The target was a DUF2958 domain-containing protein from Campylobacterales, and the sequence used may represent a single domain of it.

Target sequence: MELIPKEIKEQIPKLYDTEDQKDPIVFCKLFLDGWTWFITELSIDGDICFGYVVSPFCEGELGYFFLSELNALKNPLKLGIELDEHFTPVPLSKIKKTS

The binder was a minibinder of 86 residues, starting from this sequence: GETRTVFGRARPEDDYLVATLDEPLEGDARSTDDARISLEGKVLRAPLRLVKRSASSFVSPSNVVEATVVVDGETVTVRVRLERRQ

Backbone model:
């Protein structure tokens, strides 16, 4: 069970491809409870993400996270992280301004 | 016996993690599944598929990752900071 379909993964820039961009595009959004993972880069093996993470405990932080670890996570109600199927790619600045 | 940890900094290049270690590693480097790993002095080129986080269960973002390699039969944890130009 994959969090992100292959067709979407193929559209995401490789790690470091957007390193010189001031306002990279967020290609997809994963969520669970008050946590949201916005992805701007994905490793060629499809596991390591770079992106923007928002939670109830922080205002937003850029960094790396692993889809394999996210896919293994369940909340206390046994619910897992899901892809927002209605999300369309947008610049990161648009995400930061709505927080 | 003991597990050794080596630190450094790294960048992905294609499907490899290219790490510059703080100290050289000498010997025949292999993955835990016995695949050959390029190691020349302080420079390690490991397949990205070997990269993982530490045993943390949190999914918060991080700039530090690990790879576990075997050098002449001894397990070495390579812990590196992923660098960006900014």
């Amino acid at each position: 069970m994959e969090l992100i379909p292959k067709e979407i993964k193929e559209q995401i820039p490789k790690l470091y491809d957007t390193e010189d961009q001031k306002d990279p595009i967020v290609f997809c959004k994963l969520f669970l409870d008050g946590w949201t993972w916005f992805i701007t880069e994905l490793s060629i093996d499809g596991d390591i993400c770079f992106g923007y993470v928002v939670s109830p405990f922080c205002e937003g932080e850029l960094g790396y996270f692993f889809l394999s670890e996210l896919n293994a996570l369940k909340n206390p109600l046994k619910l897992g992280i899901e892809l927002d199927e209605h999300f369309t790619p947008v610049p990161l600045s648009k995400i930061k301004k709505t927080s | 016996g003991e597990t050794r940890t080596v630190f450094g900094r790294a960048r992905p290049e294609d499907d490899y993690l290219v790490a510059t270690l703080d100290e050289p590693l000498e010997g025949d480097a292999r993955s835990t599944d016995d695949a050959r790993i390029s190691l020349e002095g302080k420079v390690l080129r490991a397949p990205l598929r070997l990269v993982k986080r530490s045993a943390s269960s949190f999914v918060s973002p991080s700039n530090v990752v690990e790879a576990t390699v075997v050098v002449d039969g001894e397990t070495v944890t390579v812990r590196v900071r992923l660098e960006r130009r900014q």

The site on the target included strands bearing the aromatic residues W35, W37, F50, Y64 and F66, loops carrying L15, Y16, E19 and D45, and a helix containing E69. All structures and effects described here were computed, and none was confirmed by experiment. Each variant was built on and compared with the best design up to that point, called the template. Mutations always refer to the binder.

The first variant combined S60G and S62G, and the predicted effect was neutral. Binder S60 had only grazed target W35 and Y64, and glycine still grazed W35. Position 62 kept its hydrogen bond to target Y64, a link between the two backbones that needs no side chain. The starting design remained the template.

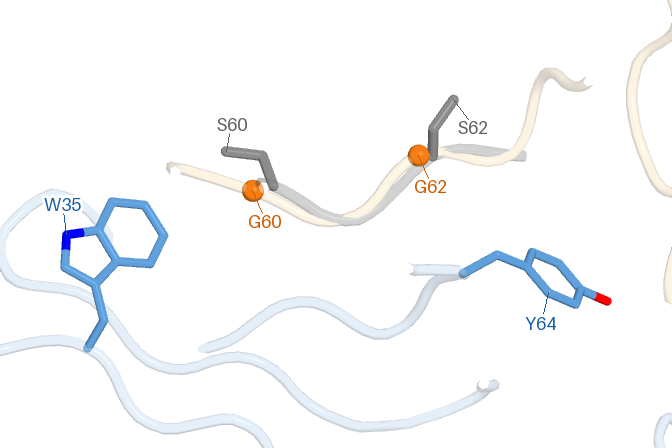
S60G and S62G near target W35 and Y64, with old side chains in gray, new ones in orange and target residues in blue. Here and below, any dashes link polar atoms that lie close in one sampled model; the text counts only contacts that most of the models share.

D14E with L82I also had a neutral predicted effect. Either acid at loop position 14 only brushed target I44. Isoleucine at strand position 82 preserved leucine's packing on target Y64 and reached Y16, while binder L48 settled against target I48. The added contacts brought no net gain, and neither mutation was kept.

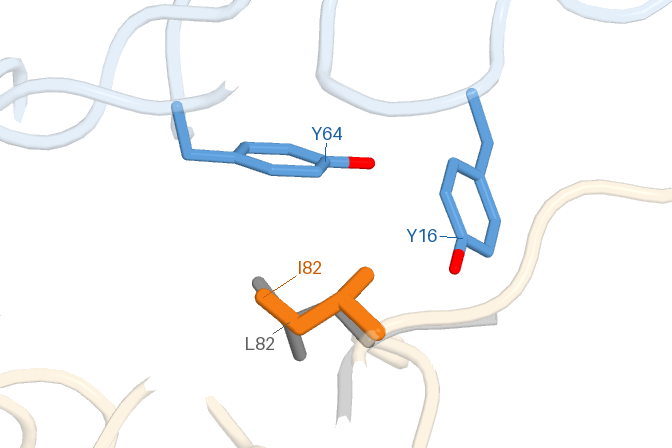
L82I beside target Y16 and Y64.

For D14L and R49A, the prediction was essentially unchanged. These loop positions stayed in marginal contact with target I44 and D45, respectively. An arginine near an aspartate can look useful, but binder R49 had formed no salt bridge, so there was probably little to lose.

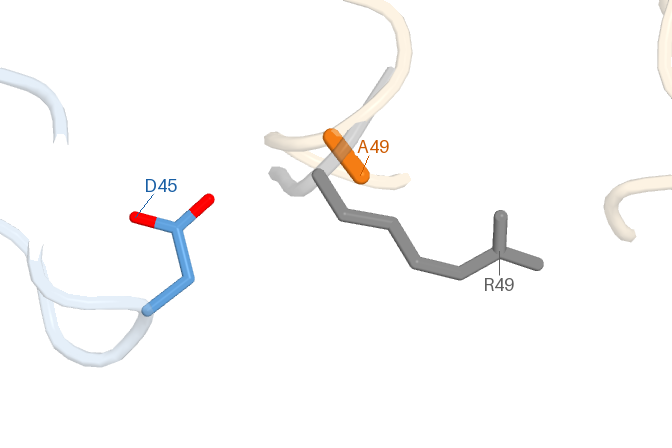
R49A near target D45.

The predicted effect of A10K with V51T was negative, and the variant could not be placed reliably on the target. In the template, strand residue A10 had skimmed target Y16, and loop residue V51 had packed on target I48. Threonine may have put a hydroxyl into a nonpolar contact, or the long lysine may have fitted poorly. The pair could not separate these explanations.

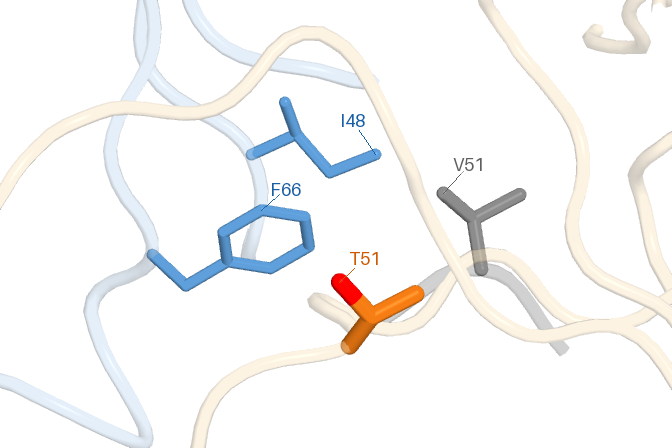
V51T laid onto the earlier design's pose, with target I48 and F66.

Pairing D15E with R53I made no appreciable predicted difference. Position 15 remained at the fringe of target I44. Loop residue R53 had packed on target F66 and E69 and formed a salt bridge with E69, whereas isoleucine packed on F65 and F66. Binder L48 and V59 also gained contacts with target I48 and L73. The salt bridge thus seemed dispensable, at least when nonpolar packing took its place.

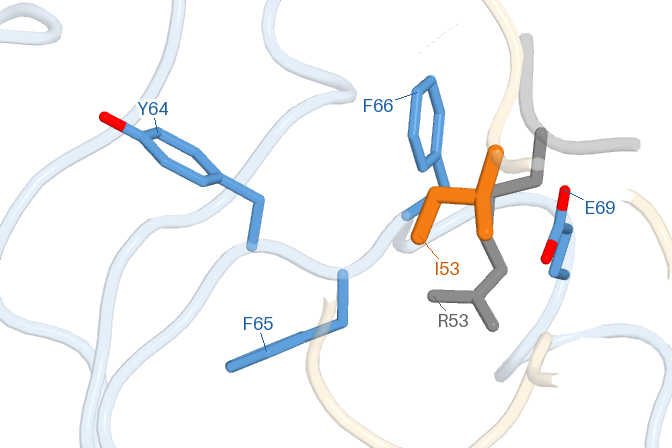
R53I among target Y64, F65, F66 and E69.

R84Y together with R85Q had a strongly negative predicted effect, leaving no dependable binding pose. In the binder's terminal loop, R84 had packed on target Y16, E19 and F50, formed a salt bridge with E41 and hydrogen-bonded to Y64. R85 had formed salt bridges with target E19 and D20, plus a backbone hydrogen bond to E19. Removing both positive charges from this acidic patch was the likely cause, although their separate shares were unknown.

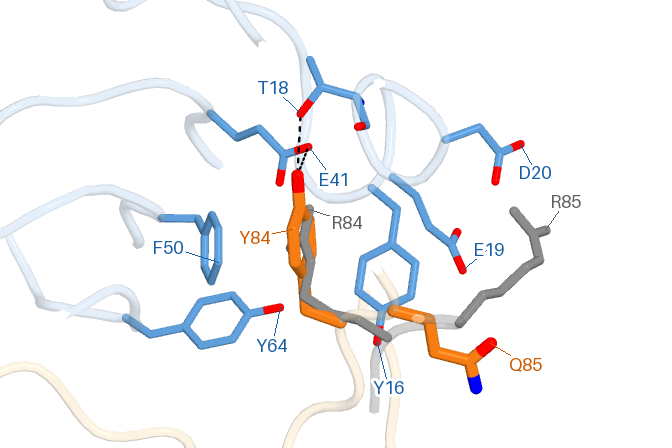
R84Y and R85Q with target Y16, E19, D20, E41, F50 and Y64.

With S54H and E83K, the predicted effect was negligible. Neither serine nor histidine at loop position 54 made lasting contact with the target. Position 83 hydrogen-bonded to target Y16 through its backbone, which plausibly explained why it tolerated a reversal of charge.

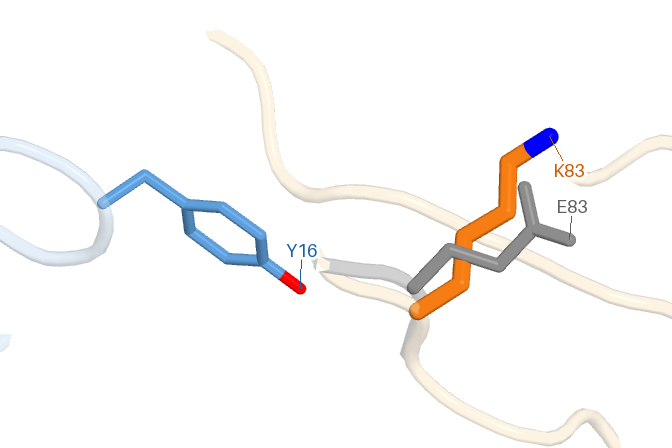
E83K beside target Y16.

K52R alone was neutral in the prediction. Both basic side chains at this loop position merely grazed target F66. Binder V59 picked up a contact with target L73, but the starting design still stood as the template.

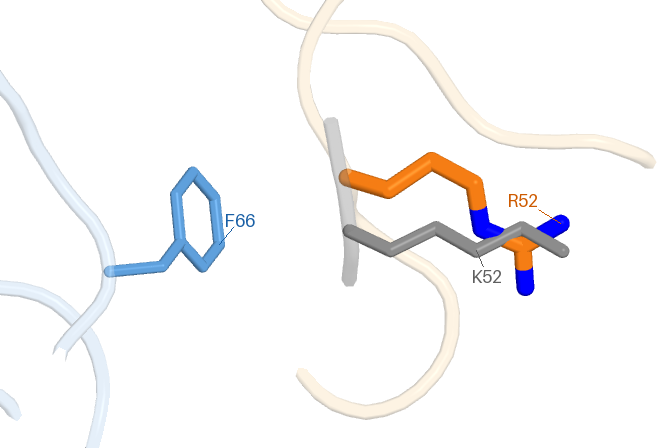
K52R near target F66.

F58P produced a positive predicted effect. The phenylalanine in this loop had scarcely reached target E69, whereas proline packed against both E69 and L73. The smaller residue thus made the fuller contact, perhaps because its ring restricted the backbone to a shape that suited the surface. This variant became the template.

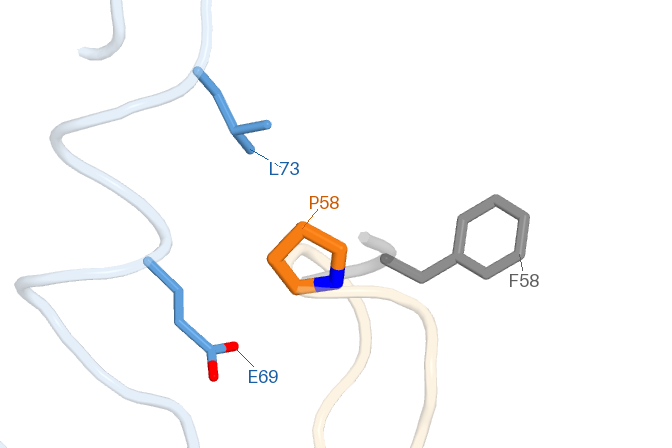
F58P with target E69 and L73.

The predicted effect of P61D was negative. Loop residue P61 had rested on target V53, E61 and G63, but aspartate held no stable contact. The damage spread along the loop: binder P58 lost target L73, and V59 lost both its packing and its backbone hydrogen bond with target W37. Added packing of binder N63 and R84 on target Y64 did not compensate. Repulsion from target E61 and the loss of proline's rigidity were both plausible causes.

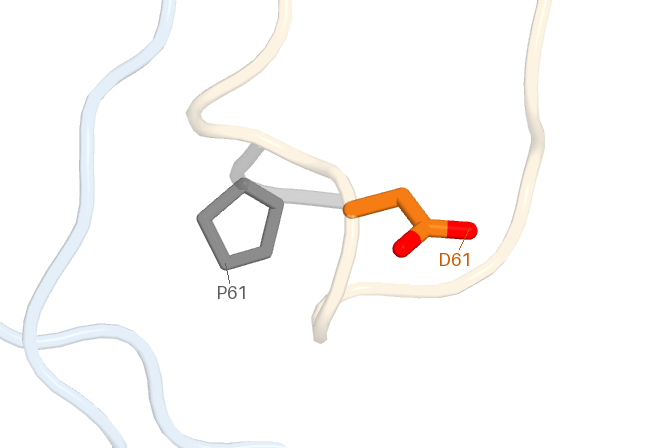
P61D with the old binder laid onto the new pose, where no target residue lay close enough to be drawn.

Combining P12D and R84E gave a strongly negative predicted effect, with no trustworthy placement of the binder. Strand residue P12 had packed on target L15 and Y16, a poor setting for a carboxylate. Glutamate at 84 put a negative charge where arginine had paired with target E41. Either mutation could have disrupted the interface.

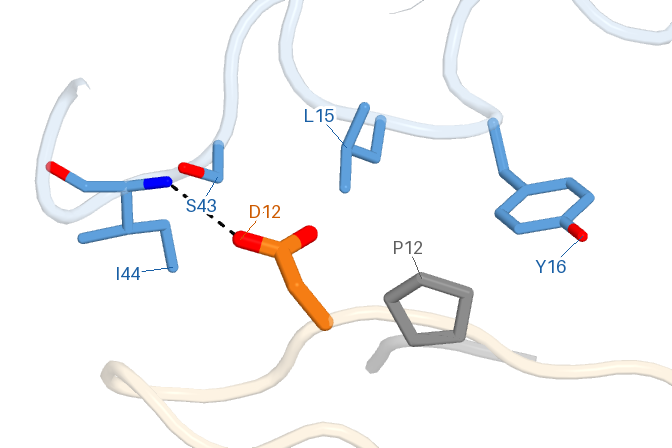
P12D with target L15, Y16, S43 and I44.

For D14Q with L82Y, the predicted effect was negative. Position 14 still only brushed target I44, and tyrosine still packed on target Y64, but binder Q86 lost its hydrogen bond to the backbone of target E19. Since other replacements at 14 had been tolerated, the bulky tyrosine was the likelier cause, though the contacts did not settle this.

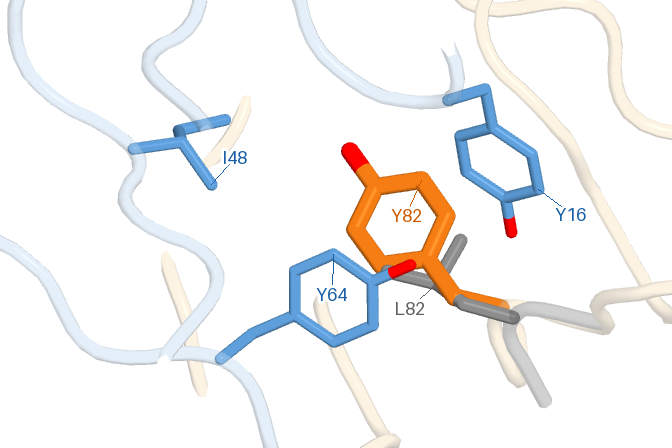
L82Y among target Y16, I48 and Y64.

L82Q and E83I together were strongly negative in the prediction, and the complex had no convincing arrangement. Glutamine replaced a nonpolar contact on target Y64 with a polar amide. The β-branched isoleucine might also have disturbed the backbone that hydrogen-bonded to target Y16. The result was consistent with an aliphatic preference at 82, without isolating it.

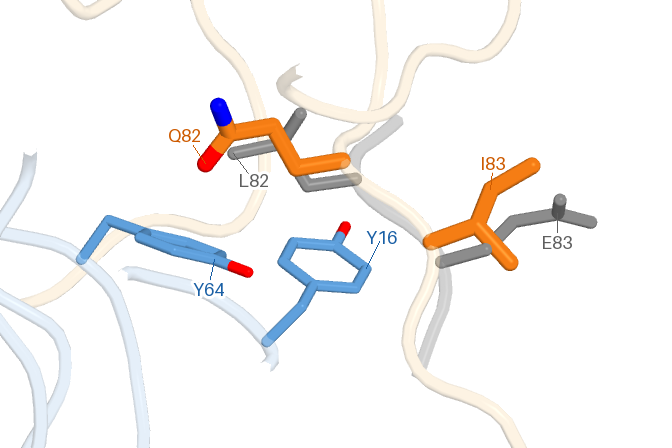
L82Q and E83I with target Y16 and Y64.

The predicted effect of D14R with K52Y was neutral. Both positions stayed peripheral, by target I44 and F66 respectively, so the new aromatic ring found no substantial packing. Binder Q86 again lost its hydrogen bond to target E19, this time at no evident cost, suggesting that the bond mattered little.

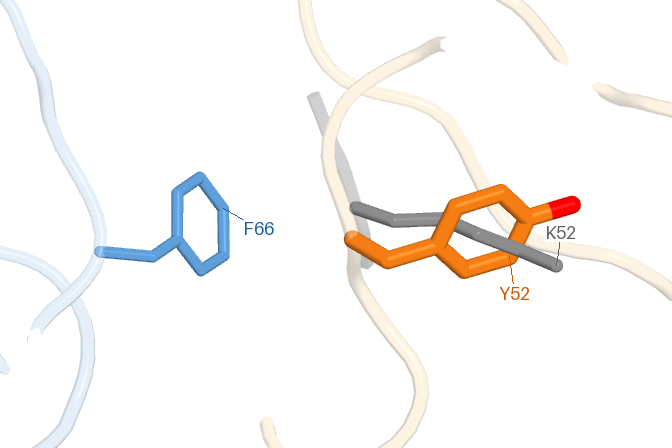
K52Y near target F66.

On its own, P12K had a negative predicted effect. Lysine gave up proline's packing on target L15 and Y16, lay against S43, D45 and I48, and formed salt bridges with D45 and D47. Binder A10 also gained a backbone hydrogen bond to target Y16. The original nonpolar contact was apparently worth more, perhaps because exposed salt bridges must compete with water.

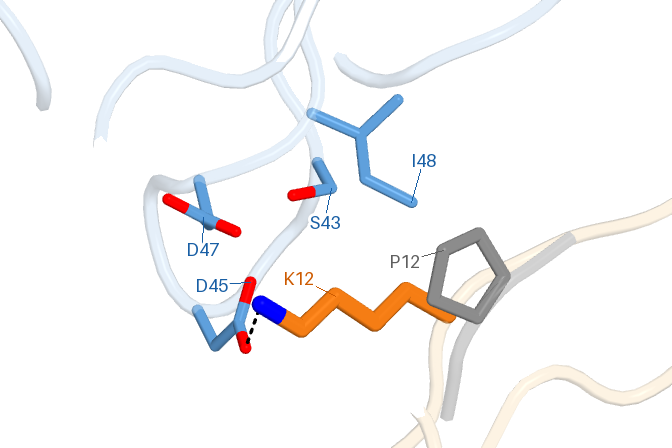
P12K with the old binder laid onto the new pose, showing target S43, D45, D47 and I48.

When L48K was paired with R85Q, the predicted effect was strongly negative, and no reliable pose emerged. Loop residue L48 had lightly contacted target S43, I44, D45 and I48, while R85 had packed on target E19 and formed a salt bridge with D20. Both variants containing R85Q had fared badly, which cast suspicion on it, but a lysine beside the target's isoleucines could also have been responsible.

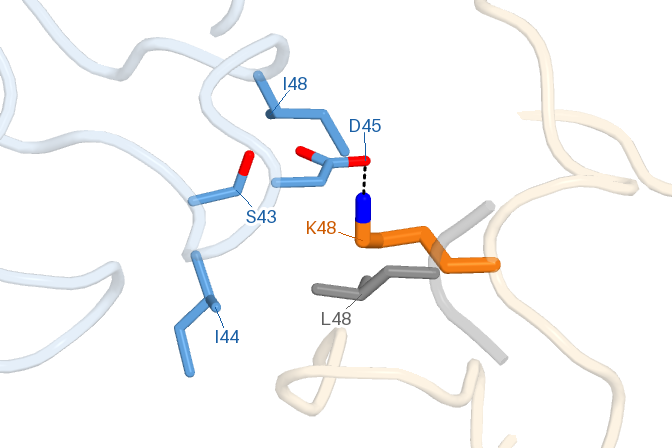
L48K near target S43, I44, D45 and I48.

P12V with K52R had a strongly positive predicted effect. Valine kept the packing on target L15 and made a backbone hydrogen bond to Y16. Unlike proline, valine has a backbone NH to donate, and it suits a strand well. Position 52 still only grazed target F66, and K52R alone had been neutral on the earlier template, so P12V probably supplied the gain. Binder L48 now packed on target D45, while the hydrogen bonds from E83 to target Y16 and from Q86 to target E19 disappeared, as did the salt bridge from R85 to target D20. Both mutations entered the template.

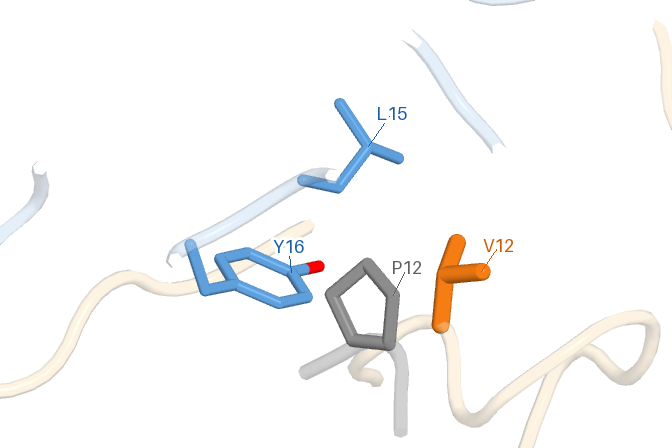
P12V against target L15 and Y16.

For S38E with R53P, the predicted effect was positive. Strand position 38 had no persistent target contact before or after. Proline at 53 retained the packing on target F66 and E69 without arginine's salt bridge. It may have stiffened the loop, but the contacts did not explain the gain, and neither mutation was tested alone. Both were kept.

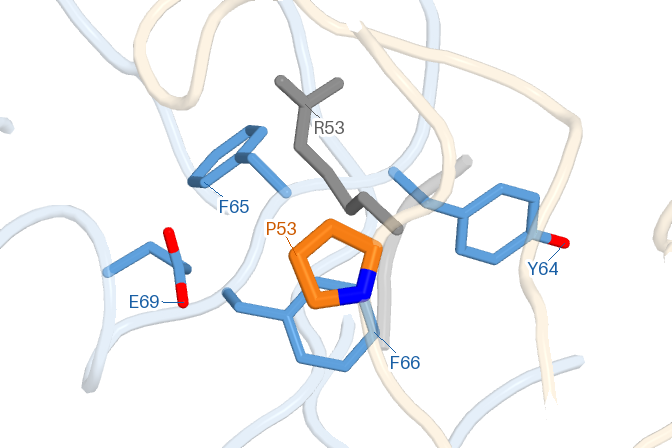
R53P with target Y64, F65, F66 and E69.

This variant was the best overall, carrying P12V, S38E, K52R, R53P and F58P. It was predicted to be far better than the starting design, with a confidently modelled interface.

Final sequence: GETRTVFGRARVEDDYLVATLDEPLEGDARSTDDARIELEGKVLRAPLRLVRPSASSPVSPSNVVEATVVVDGETVTVRVRLERRQ

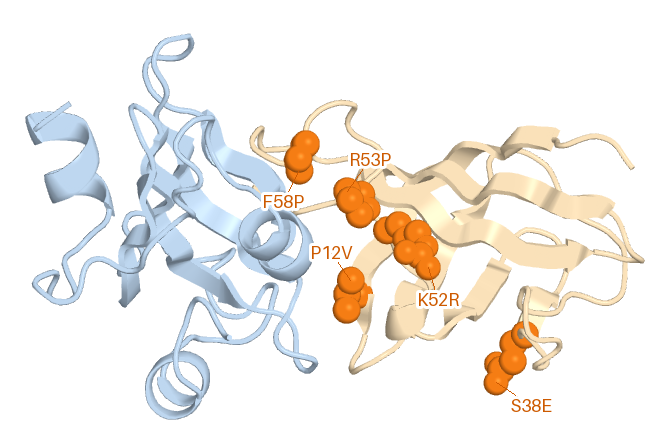
The final complex, with the target in pale blue, the binder in pale orange and side chains that differ from the start as orange spheres.

Taken together, the predictions favored compact nonpolar side chains on the binder: valine at 12 against target L15, with its backbone bonded to Y16, and prolines at 58 against E69 and L73 and at 61 against V53, E61 and G63. On less direct evidence, they favored leucine or isoleucine at 82 on target Y64, and proline at 53 and valine at 51 by F66. Backbone hydrogen bonds from binder V59 and S62 to target W37 and Y64 completed this surface.

Positive charge appeared most useful at binder R84, paired with target E41, with R85 beside E19 and R11 forming a salt bridge to it, although none of these arginines was tested alone. Binder positions 14, 15, 49, 52 and 54 tolerated the replacements tried. The predictions argued most directly against lysine at 12 and aspartate at 61 and, from paired mutations, against removing the arginines at 84 and 85 or placing polar or bulky aromatic side chains at 82.